Researcher: The target is electron transfer flavoprotein subunit beta, possibly one domain of it.

Target, numbered in order from its first residue: MSEKFIVMTYRKNRGNLVPGEMRQASNPISAERIAGAMAPRFAGVAAYAVQVDEETGDMTEPRLLARHGEIADLLAA

Starting nanobody, numbered the same way: QVQLVESGGGLAKPGGSLRLSCVATGTDFSDSLLGWYRQAPGKDRELVAEIISDDNIYYADSVKGRFTISRDDAKNAVYLQMSDLKSEDTAVYYCNIIDIFKPVRLSDPPGYWGQGTRVTVSS

Predicted structure:
């Protein structure tokens, strides 16, 4: 498990909010700044700190660092 | 293949100046977050400065007013002008490039890193 800092984009698809593509930053300040820079181009953008199992790619323990626009729960099933 | 080469490090006296350069190949700087980090012996790597655009620049408090980050997209380069150097600025300095709009996998490292350039400020 290692802590990673990610930025997720969100877009609408047939009225539903769906996650788009992910970016990774090296620290929380950069993650927040990336999210701000992406915000005008997407329905929503959020930056998170997460714990990641590097063998499986499983993410746990998301912590919201920044929110822009419409976002969804990162771990919602 | 992205490669970053830092240069401009060396020995300086307190109060002196150095200019670090980082030149990238294999990518362009469009829509990139460009940053300088440093790591002193026995310490964690820390963010020193980063730039998205001329109007979107971050400096760590410890260097604000003494260091200036800039970019030259035509040369694919990012610079760190260091002035009023202090002994606590002694570190290996690394540049980092993150393409803001390029998706990545979690297994990838965060952006691209150079090998570093050493700065030593001795009294």
């Amino acid at each position: 498990m290692s802590e990673k800092f990610i930025v997720m984009t969100y877009r609408k698809n047939r009225g539903n909010l769906v996650p788009g593509e992910m970016r990774q930053a090296s620290n929380p300040i950069s993650a927040e700044r990336i999210a701000g820079a992406m915000a005008p181009r997407f329905a929503g953008v959020a930056a998170y700190a997460v714990q990641v199992d590097e063998e499986t790619g499983d993410m746990t323990e998301p912590r919201l660092l920044a929110r822009h626009g419409e976002i969804a729960d990162l771990l919602a099933a | 293949q992205v490669q970053l080469v830092e240069s401009g490090g060396g020995l300086a006296k307190p109060g002196g100046s150095l200019r670090l350069s980082c030149v990238a190949t294999g990518t362009d700087f469009s829509d990139s977050l460009l940053g300088w980090y440093r790591q002193a012996p026995g310490k964690d790597r820390e963010l020193v400065a980063e730039i998205i655009s001329d109007d979107n620049i971050y400096y760590a408090d410890s260097v604000k007013g003494r260091f200036t980050i800039s970019r030259d997209d035509a040369k694919n380069a990012v610079y760190l002008q260091m002035s009023d150097l202090k002994s606590e600025d002694t570190a290996v300095y690394y540049c980092n490039i993150i393409d803001i709009f390029k998706p990545v996998r979690l297994s990838d490292p965060p952006g691209y890193w150079g090998q570093g350039t050493r700065v030593t400020v001795s009294s």

Every structure and every outcome discussed here is computed by a structure prediction model; no assay has measured binding.

The first candidate is N56D/F101L. In the starting design, Asn56 hydrogen-bonds to the target's Arg33 through both its backbone and its side chain. Phe101 makes a backbone hydrogen bond to the target's Arg23 and lies against Met38 and Arg41. What happens when both change?

Modeller: The modelled interface improves, and this pair becomes the running best. Asp56 keeps the backbone hydrogen bond and adds a salt bridge with Arg33. Leu101 keeps its backbone bond to Arg23 and its contact with Arg41, but no longer reaches Met38. A negative charge facing an arginine is a plausible source of the gain, though the two changes aren't separated.

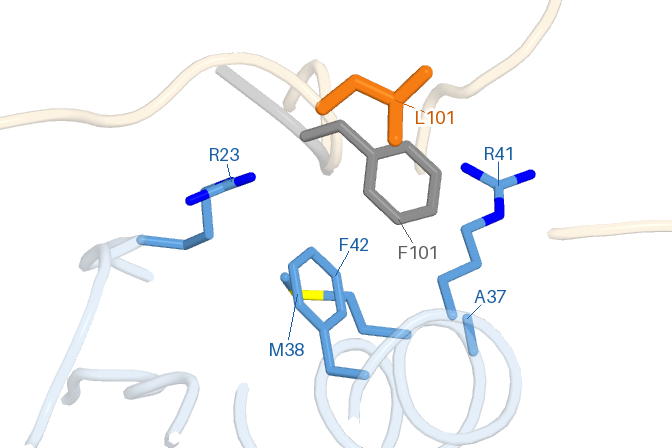
Close-up of F101L, with the old side chain gray, the new one orange and target residues Arg23, Ala37, Met38, Arg41 and Phe42 blue. Dashes in these pictures mark polar contacts in a single prediction; some don't hold up in repeat predictions, and the text doesn't count them.

Researcher: Next comes L33Y, in the first binding loop. Leu33 sits against the target's Ser30 and Ile34. Could a larger, aromatic residue work there?

Modeller: Predicted binding is far weaker, so Leu33 stays. The model finds no dependable placement for the complex, which leaves no new contacts to read. Tyrosine is bulkier than leucine and carries a polar hydroxyl, so it may be a poor fit for a spot beside Ile34.

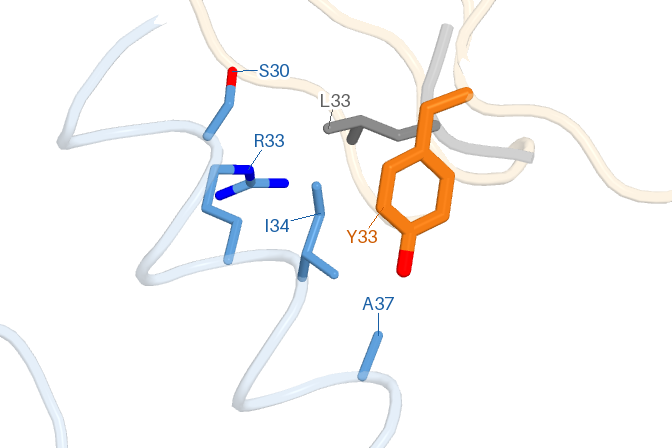
Close-up of L33Y with target residues Ser30, Arg33, Ile34 and Ala37.

Researcher: Then D56N/L101V. One change puts back the original Asn56, giving up the side-chain charge that pairs with the target's Arg33. The other shortens Leu101, which touches Arg41 and hydrogen-bonds to Arg23 through its backbone.

Modeller: The modelled interaction gets much weaker, and the running best keeps Asp56 and Leu101. Once more the complex has no reliable pose. Losing a charge opposite Arg33 and trimming a hydrophobic side chain could both hurt, but the pair doesn't show which matters more.

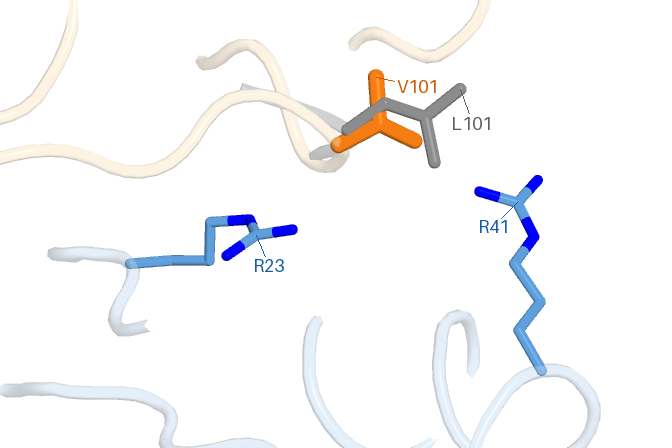
Close-up of L101V with target residues Arg23 and Arg41.

Researcher: What about E50D/D108Y? Glu50, in the second binding loop, hydrogen-bonds to the target's Ser30, rests against it, and forms a salt bridge with Arg33. Asp108, in the third loop, offers a backbone hydrogen bond to Gln24.

Modeller: This is expected to be a far weaker binder than the running best, which is unchanged. The model can't place it with confidence. Aspartate keeps the negative charge but is one carbon shorter, so it may not serve both Ser30 and Arg33. Tyrosine at 108 is a large change too, and the blame can't be divided.

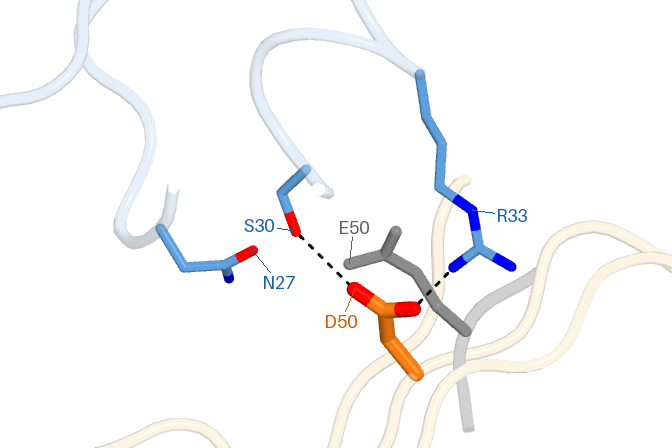
Close-up of E50D with target residues Asn27, Ser30 and Arg33.

Researcher: The next candidate is a single change, I100L. Ile100 sits in the third loop against the target's Ile34, Ala37 and Met38, with a backbone hydrogen bond to Arg23. Does moving the branch of the side chain matter?

Modeller: It matters a lot: the modelled interface improves greatly, and I100L joins the running best. Leu100 keeps the backbone bond and the contact with Ile34 but gives up Ala37 and Met38. Elsewhere, Glu50 gains a backbone hydrogen bond to Arg33, while Leu33 loses Ser30 and Leu101 loses Arg41. The contact list, shorter overall, doesn't explain so large a gain. Leucine's different shape may simply suit the loop better.

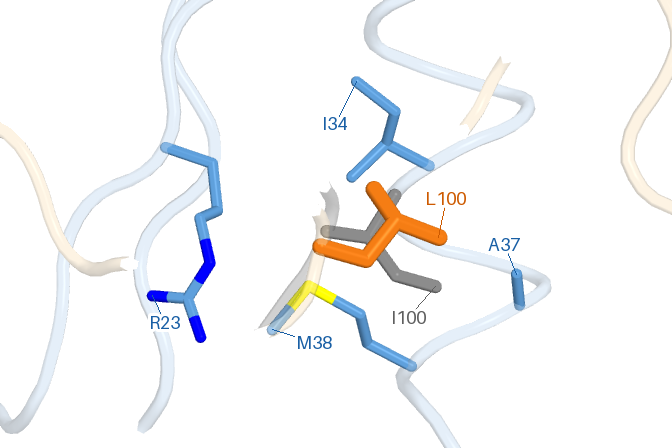
Close-up of I100L with target residues Arg23, Ile34, Ala37 and Met38.

Researcher: R105M, also alone, swaps a charged residue for a hydrophobic one. Arg105 makes only light contact with the target's Met22 and Gln24.

Modeller: Predicted binding is much weaker, and Arg105 is retained. Met105 makes the same slight contacts with Met22 and Gln24, so they don't account for the drop. The loss of a positive charge is the obvious chemical difference, but how it acts isn't visible.

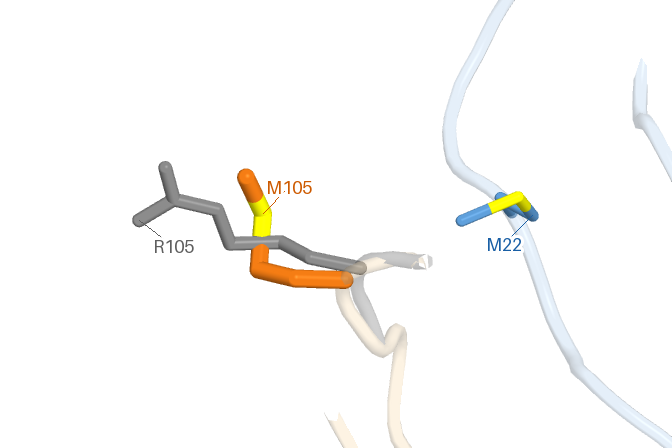
Close-up of R105M with target residue Met22.

Researcher: P103N is next. Pro103 lies against the target's Glu21 and Arg23. Asparagine is polar and should tolerate charged neighbours, shouldn't it?

Modeller: The modelled interface deteriorates badly, so Pro103 remains. No trustworthy pose emerges. Proline is rigid and asparagine is not, so the loop may lose a shape it needs. Being polar isn't enough here, even beside two charged residues.

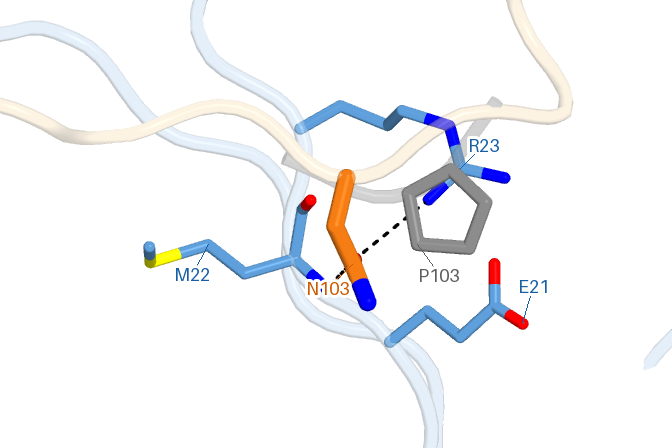
Close-up of P103N with target residues Glu21, Met22 and Arg23.

Researcher: Now F29I/L106I. Phe29 has no lasting contact with the target. Leu106 is in the thick of it, against Met22, Val52 and Met59, with a backbone hydrogen bond to Lys4.

Modeller: The modelled interaction gets stronger, and both changes enter the running best. Ile106 keeps all of those contacts and also lies against Lys4. Ile29 still doesn't touch the target steadily, and the binder's Asp31 loses a salt bridge with Arg41. Isoleucine, branched close to the backbone, may fill the space beside Lys4 better, but F29I could contribute as well.

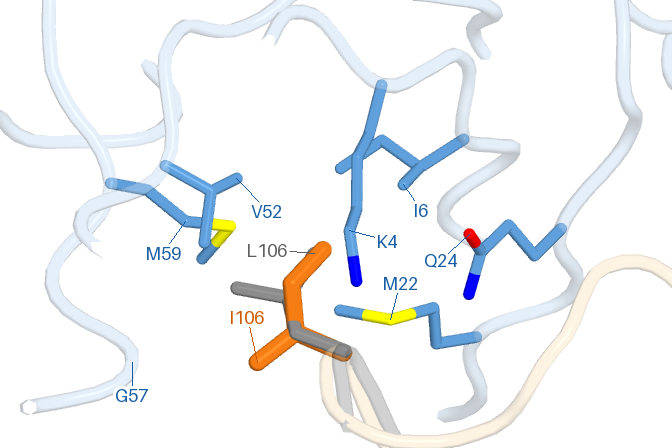
Close-up of L106I with target residues Lys4, Ile6, Met22, Gln24, Val52, Gly57 and Met59.

Researcher: E50T/Y58I returns to the second loop. Glu50 now has its salt bridge and a backbone hydrogen bond with the target's Arg33, plus its hydrogen bond and contact with Ser30. Tyr58 lies across Ile29 and Arg33.

Modeller: Predicted binding is far weaker, and neither change is kept. Thr50 manages a hydrogen bond to Arg33 but nothing with Ser30, and Ile58 touches Arg33 only. Nearby, Tyr37 loses its hydrogen bond to Ser30 and Leu47 its contact with Ile29. Threonine has no charge to offer Arg33, which probably costs something, though Y58I may share the damage.

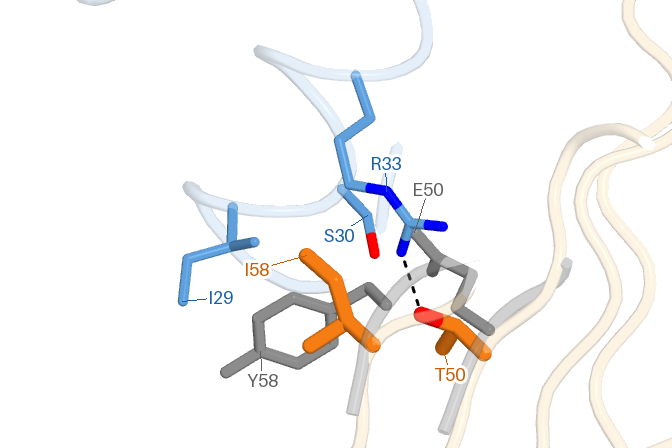
Close-up of E50T and Y58I with target residues Ile29, Ser30 and Arg33.

Researcher: I98L/D99F makes the third loop more hydrophobic. Ile98 sits against the target's Ala25 and Ile34, while Asp99 only grazes Arg23.

Modeller: It is expected to be a much weaker binder, so the running best stands. Oddly, Leu98 keeps both contacts, Phe99 still grazes Arg23, and Asp31 regains its salt bridge with Arg41. The contacts therefore don't explain the fall. Replacing the acidic Asp99 with a large aromatic residue is the more drastic change, but nothing here isolates it.

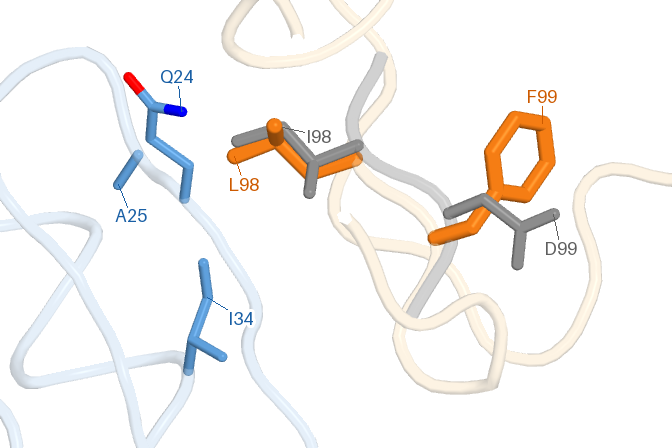
Close-up of I98L and D99F with target residues Gln24, Ala25 and Ile34.

Researcher: K102N/I106D puts an acid at the position just improved alongside F29I. Ile106 touches the target's Lys4, Met22, Val52 and Met59 and has a backbone hydrogen bond to Lys4. Lys102 has faint contact with Met22 and Arg23. Might Asp106 pair with Lys4?

Modeller: The modelled interface deteriorates sharply, and Lys102 and Ile106 stay. There is no dependable pose, so no such pairing can be claimed. A charged side chain among Met22, Val52 and Met59 is likely to be costly, although K102N changes at the same time.

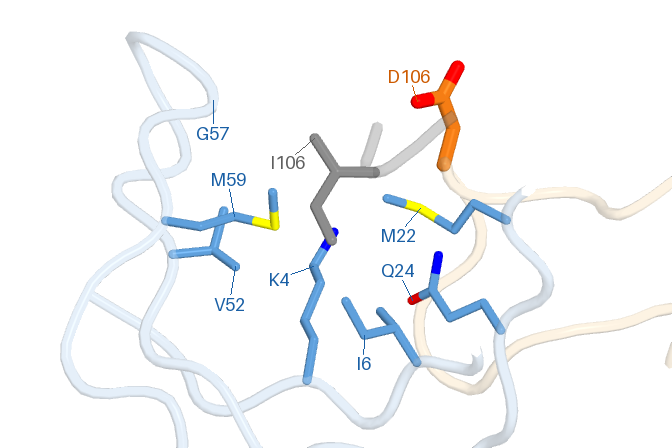
Close-up of I106D, laid onto the earlier design's pose, with target residues Lys4, Ile6, Met22, Gln24, Val52, Gly57 and Met59.

Researcher: Y58E/P109I follows. Tyr58 covers the target's Ile29 and Arg33, and Pro109 lightly meets Gln24. Glutamate would put another negative charge near Arg33.

Modeller: The modelled interaction gets far weaker; both original residues are kept. The model doesn't settle on a placement. Glutamate could suit Arg33 by charge, but it is a poor match for the hydrophobic Ile29. P109I may also play a part.

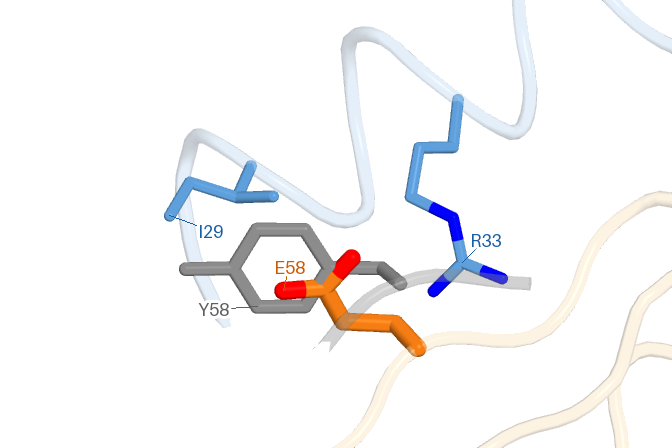
Close-up of Y58E with target residues Ile29 and Arg33.

Researcher: L100H/D108G revisits position 100. Leu100 touches the target's Ile34 and has a backbone hydrogen bond to Arg23; Asp108 has its own backbone bond to Gln24.

Modeller: Predicted binding is much weaker, and the running best is unchanged. No reliable pose comes out. Histidine is more polar than leucine, a likely drawback next to Ile34. Glycine at 108 could loosen the loop, so the cause remains shared.

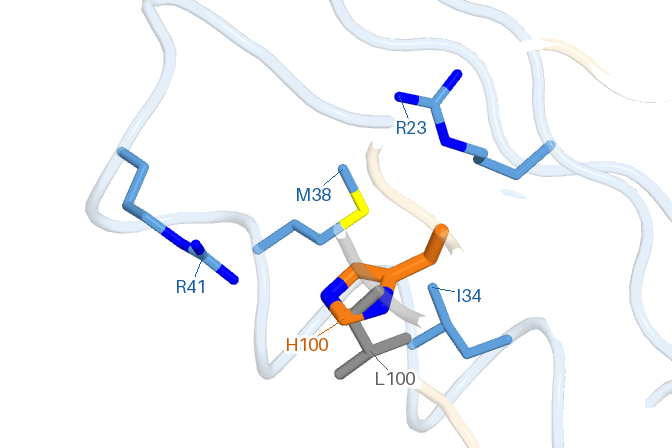
Close-up of L100H with target residues Arg23, Ile34, Met38 and Arg41.

Researcher: P109G tests position 109 by itself. Pro109 has only that light contact with the target's Gln24. Does the loop need the proline?

Modeller: Predicted binding is about the same, so the change isn't carried forward. Gly109 keeps the light contact. Around it, Val104 loses Met22, and Ile106 loses Met22 and its backbone bond to Lys4. Those losses would suggest a weaker interface, yet the overall prediction hardly moves; the contacts don't say why.

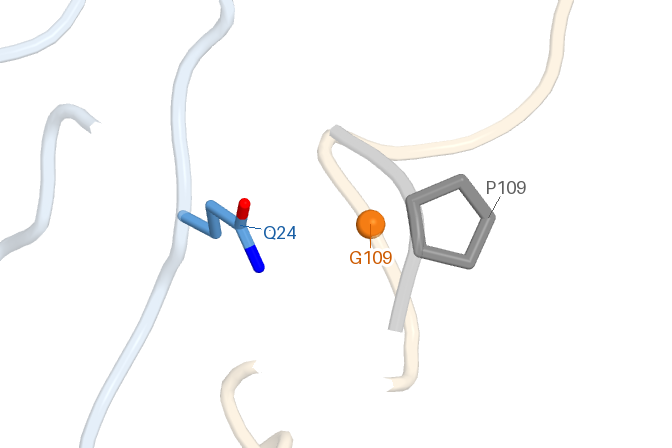
Close-up of P109G with target residue Gln24.

Researcher: Y58E comes back in Y58E/L101E. Tyr58 still covers the target's Ile29 and Arg33, and Leu101 makes slight contact with Arg23 and Arg41. Two acids would now face a basic surface.

Modeller: Even so, this is expected to be a far weaker binder, and it is set aside. Glu101 does form a salt bridge with Arg41, and Glu58 touches Arg33, as does Glu50. But Glu58 no longer meets Ile29, and neither does Leu47. Losing hydrophobic cover over Ile29 may outweigh the added charge pairing.

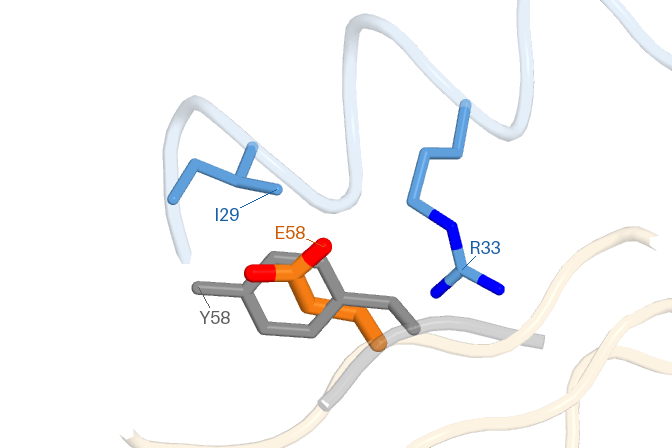
Close-up of Y58E with target residues Ile29 and Arg33.

Researcher: L100I reverses the earlier change at position 100, now in the improved background. Leu100 has its backbone bond to the target's Arg23 and its contact with Ile34.

Modeller: The modelled interface deteriorates plainly, if less drastically than with histidine and its partner change, and Leu100 stays. Ile100 makes the very same contacts, so they don't explain the difference. The preference for leucine holds in both backgrounds and probably reflects side-chain shape.

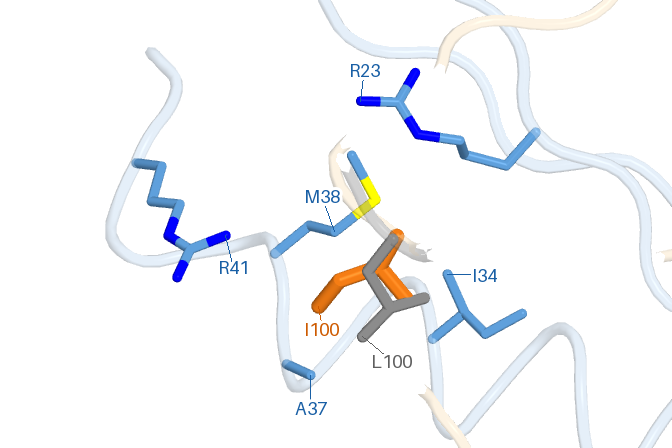
Close-up of L100I with target residues Arg23, Ile34, Ala37, Met38 and Arg41.

Researcher: E50D/P103D shortens one acid and adds another. Glu50 holds the target's Ser30 and Arg33, and Pro103 lies against Glu21 and Arg23.

Modeller: The modelled interaction gets much weaker, and neither change is adopted. The pose is again unreliable. Asp103 would bring a negative charge near Glu21, which could repel it, while Asp50 has a shorter reach. Either could contribute.

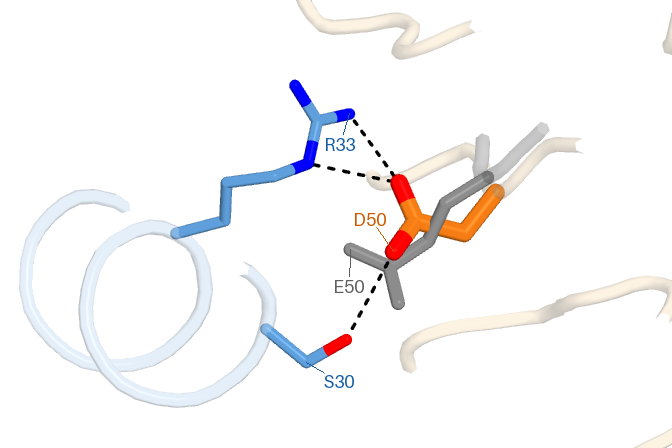
Close-up of E50D with target residues Ser30 and Arg33.

Researcher: Y58V/P110F trims one side chain and enlarges another. Tyr58 covers the target's Ile29 and Arg33; Pro110 sits against Gln24, Ala25 and Ser26.

Modeller: Predicted binding is far weaker, so Tyr58 and Pro110 remain. The model offers no confident arrangement. Valine is much smaller than tyrosine and would likely cover less of the target, while phenylalanine may be too bulky beside Ala25 and Ser26. The two effects can't be told apart.

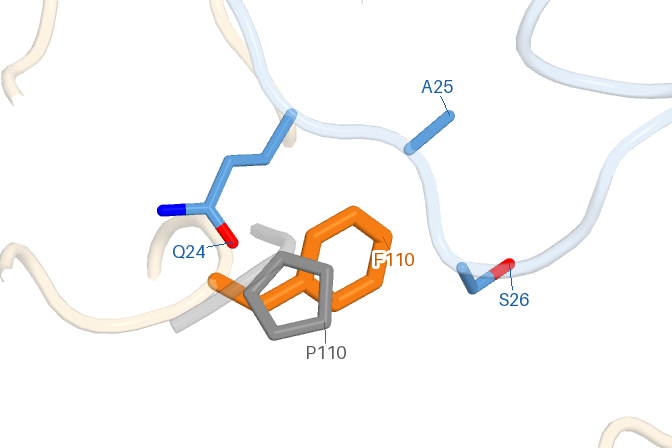
Close-up of P110F with target residues Gln24, Ala25 and Ser26.

Researcher: Finally, I52W/D99Q. Ile52 lies against the target's Arg33 and Ala37, and Asp99 just grazes Arg23. Would a broad aromatic ring cover more?

Modeller: The modelled interface deteriorates severely, and the running best survives intact. No steady pose appears. Tryptophan may be too large for the space by Ala37, but D99Q also removes a negative charge near Arg23, so the cause stays open.

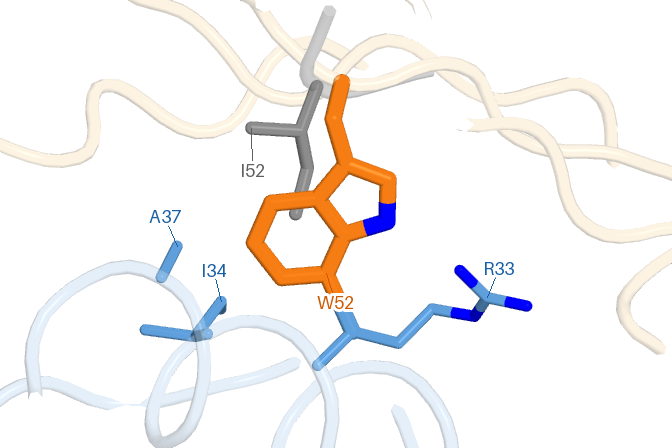
Close-up of I52W with target residues Arg33, Ile34 and Ala37.

Researcher: Which design is the overall best, then?

Modeller: It is the starting nanobody with F29I/N56D/I100L/F101L/L106I, and it is expected to be a far stronger binder than the start.

Final design: QVQLVESGGGLAKPGGSLRLSCVATGTDISDSLLGWYRQAPGKDRELVAEIISDDDIYYADSVKGRFTISRDDAKNAVYLQMSDLKSEDTAVYYCNIIDLLKPVRISDPPGYWGQGTRVTVSS

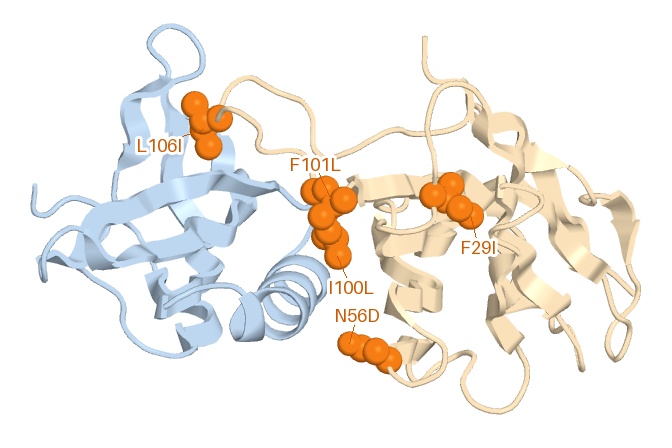
The whole final complex, with the target pale blue, the binder pale orange and the side chains that differ from the start shown as orange spheres.

Researcher: What does this target want from a binder?

Modeller: The predictions favor acids at two binder positions facing the target's Arg33: Glu50, which also holds Ser30, and Asp56. Shortening Glu50 or removing its charge always accompanies a large loss, though always with a partner change. Extra acids are no general remedy, since Glu58 and Glu101 together fare badly despite a new salt bridge.

Around those charges, the interface favors fitted hydrophobic side chains. Leucine at 100 has the clearest support, beating isoleucine in both direct comparisons. Leu33 is better left alone than made tyrosine. Isoleucine suits 106, beside Met22, Val52 and Met59, where an acid looks risky. Tyr58 is worth keeping over Ile29 and Arg33: isoleucine, valine and glutamate all appear in much weaker candidates, though never alone.

In the third loop, Pro103 and Arg105 each matter on single-change evidence, even though Arg105 has little contact to show for it. Pro109 tolerates glycine. Bulk at 52, 99 or 110 is best avoided, with the caution that each was tested only in a pair.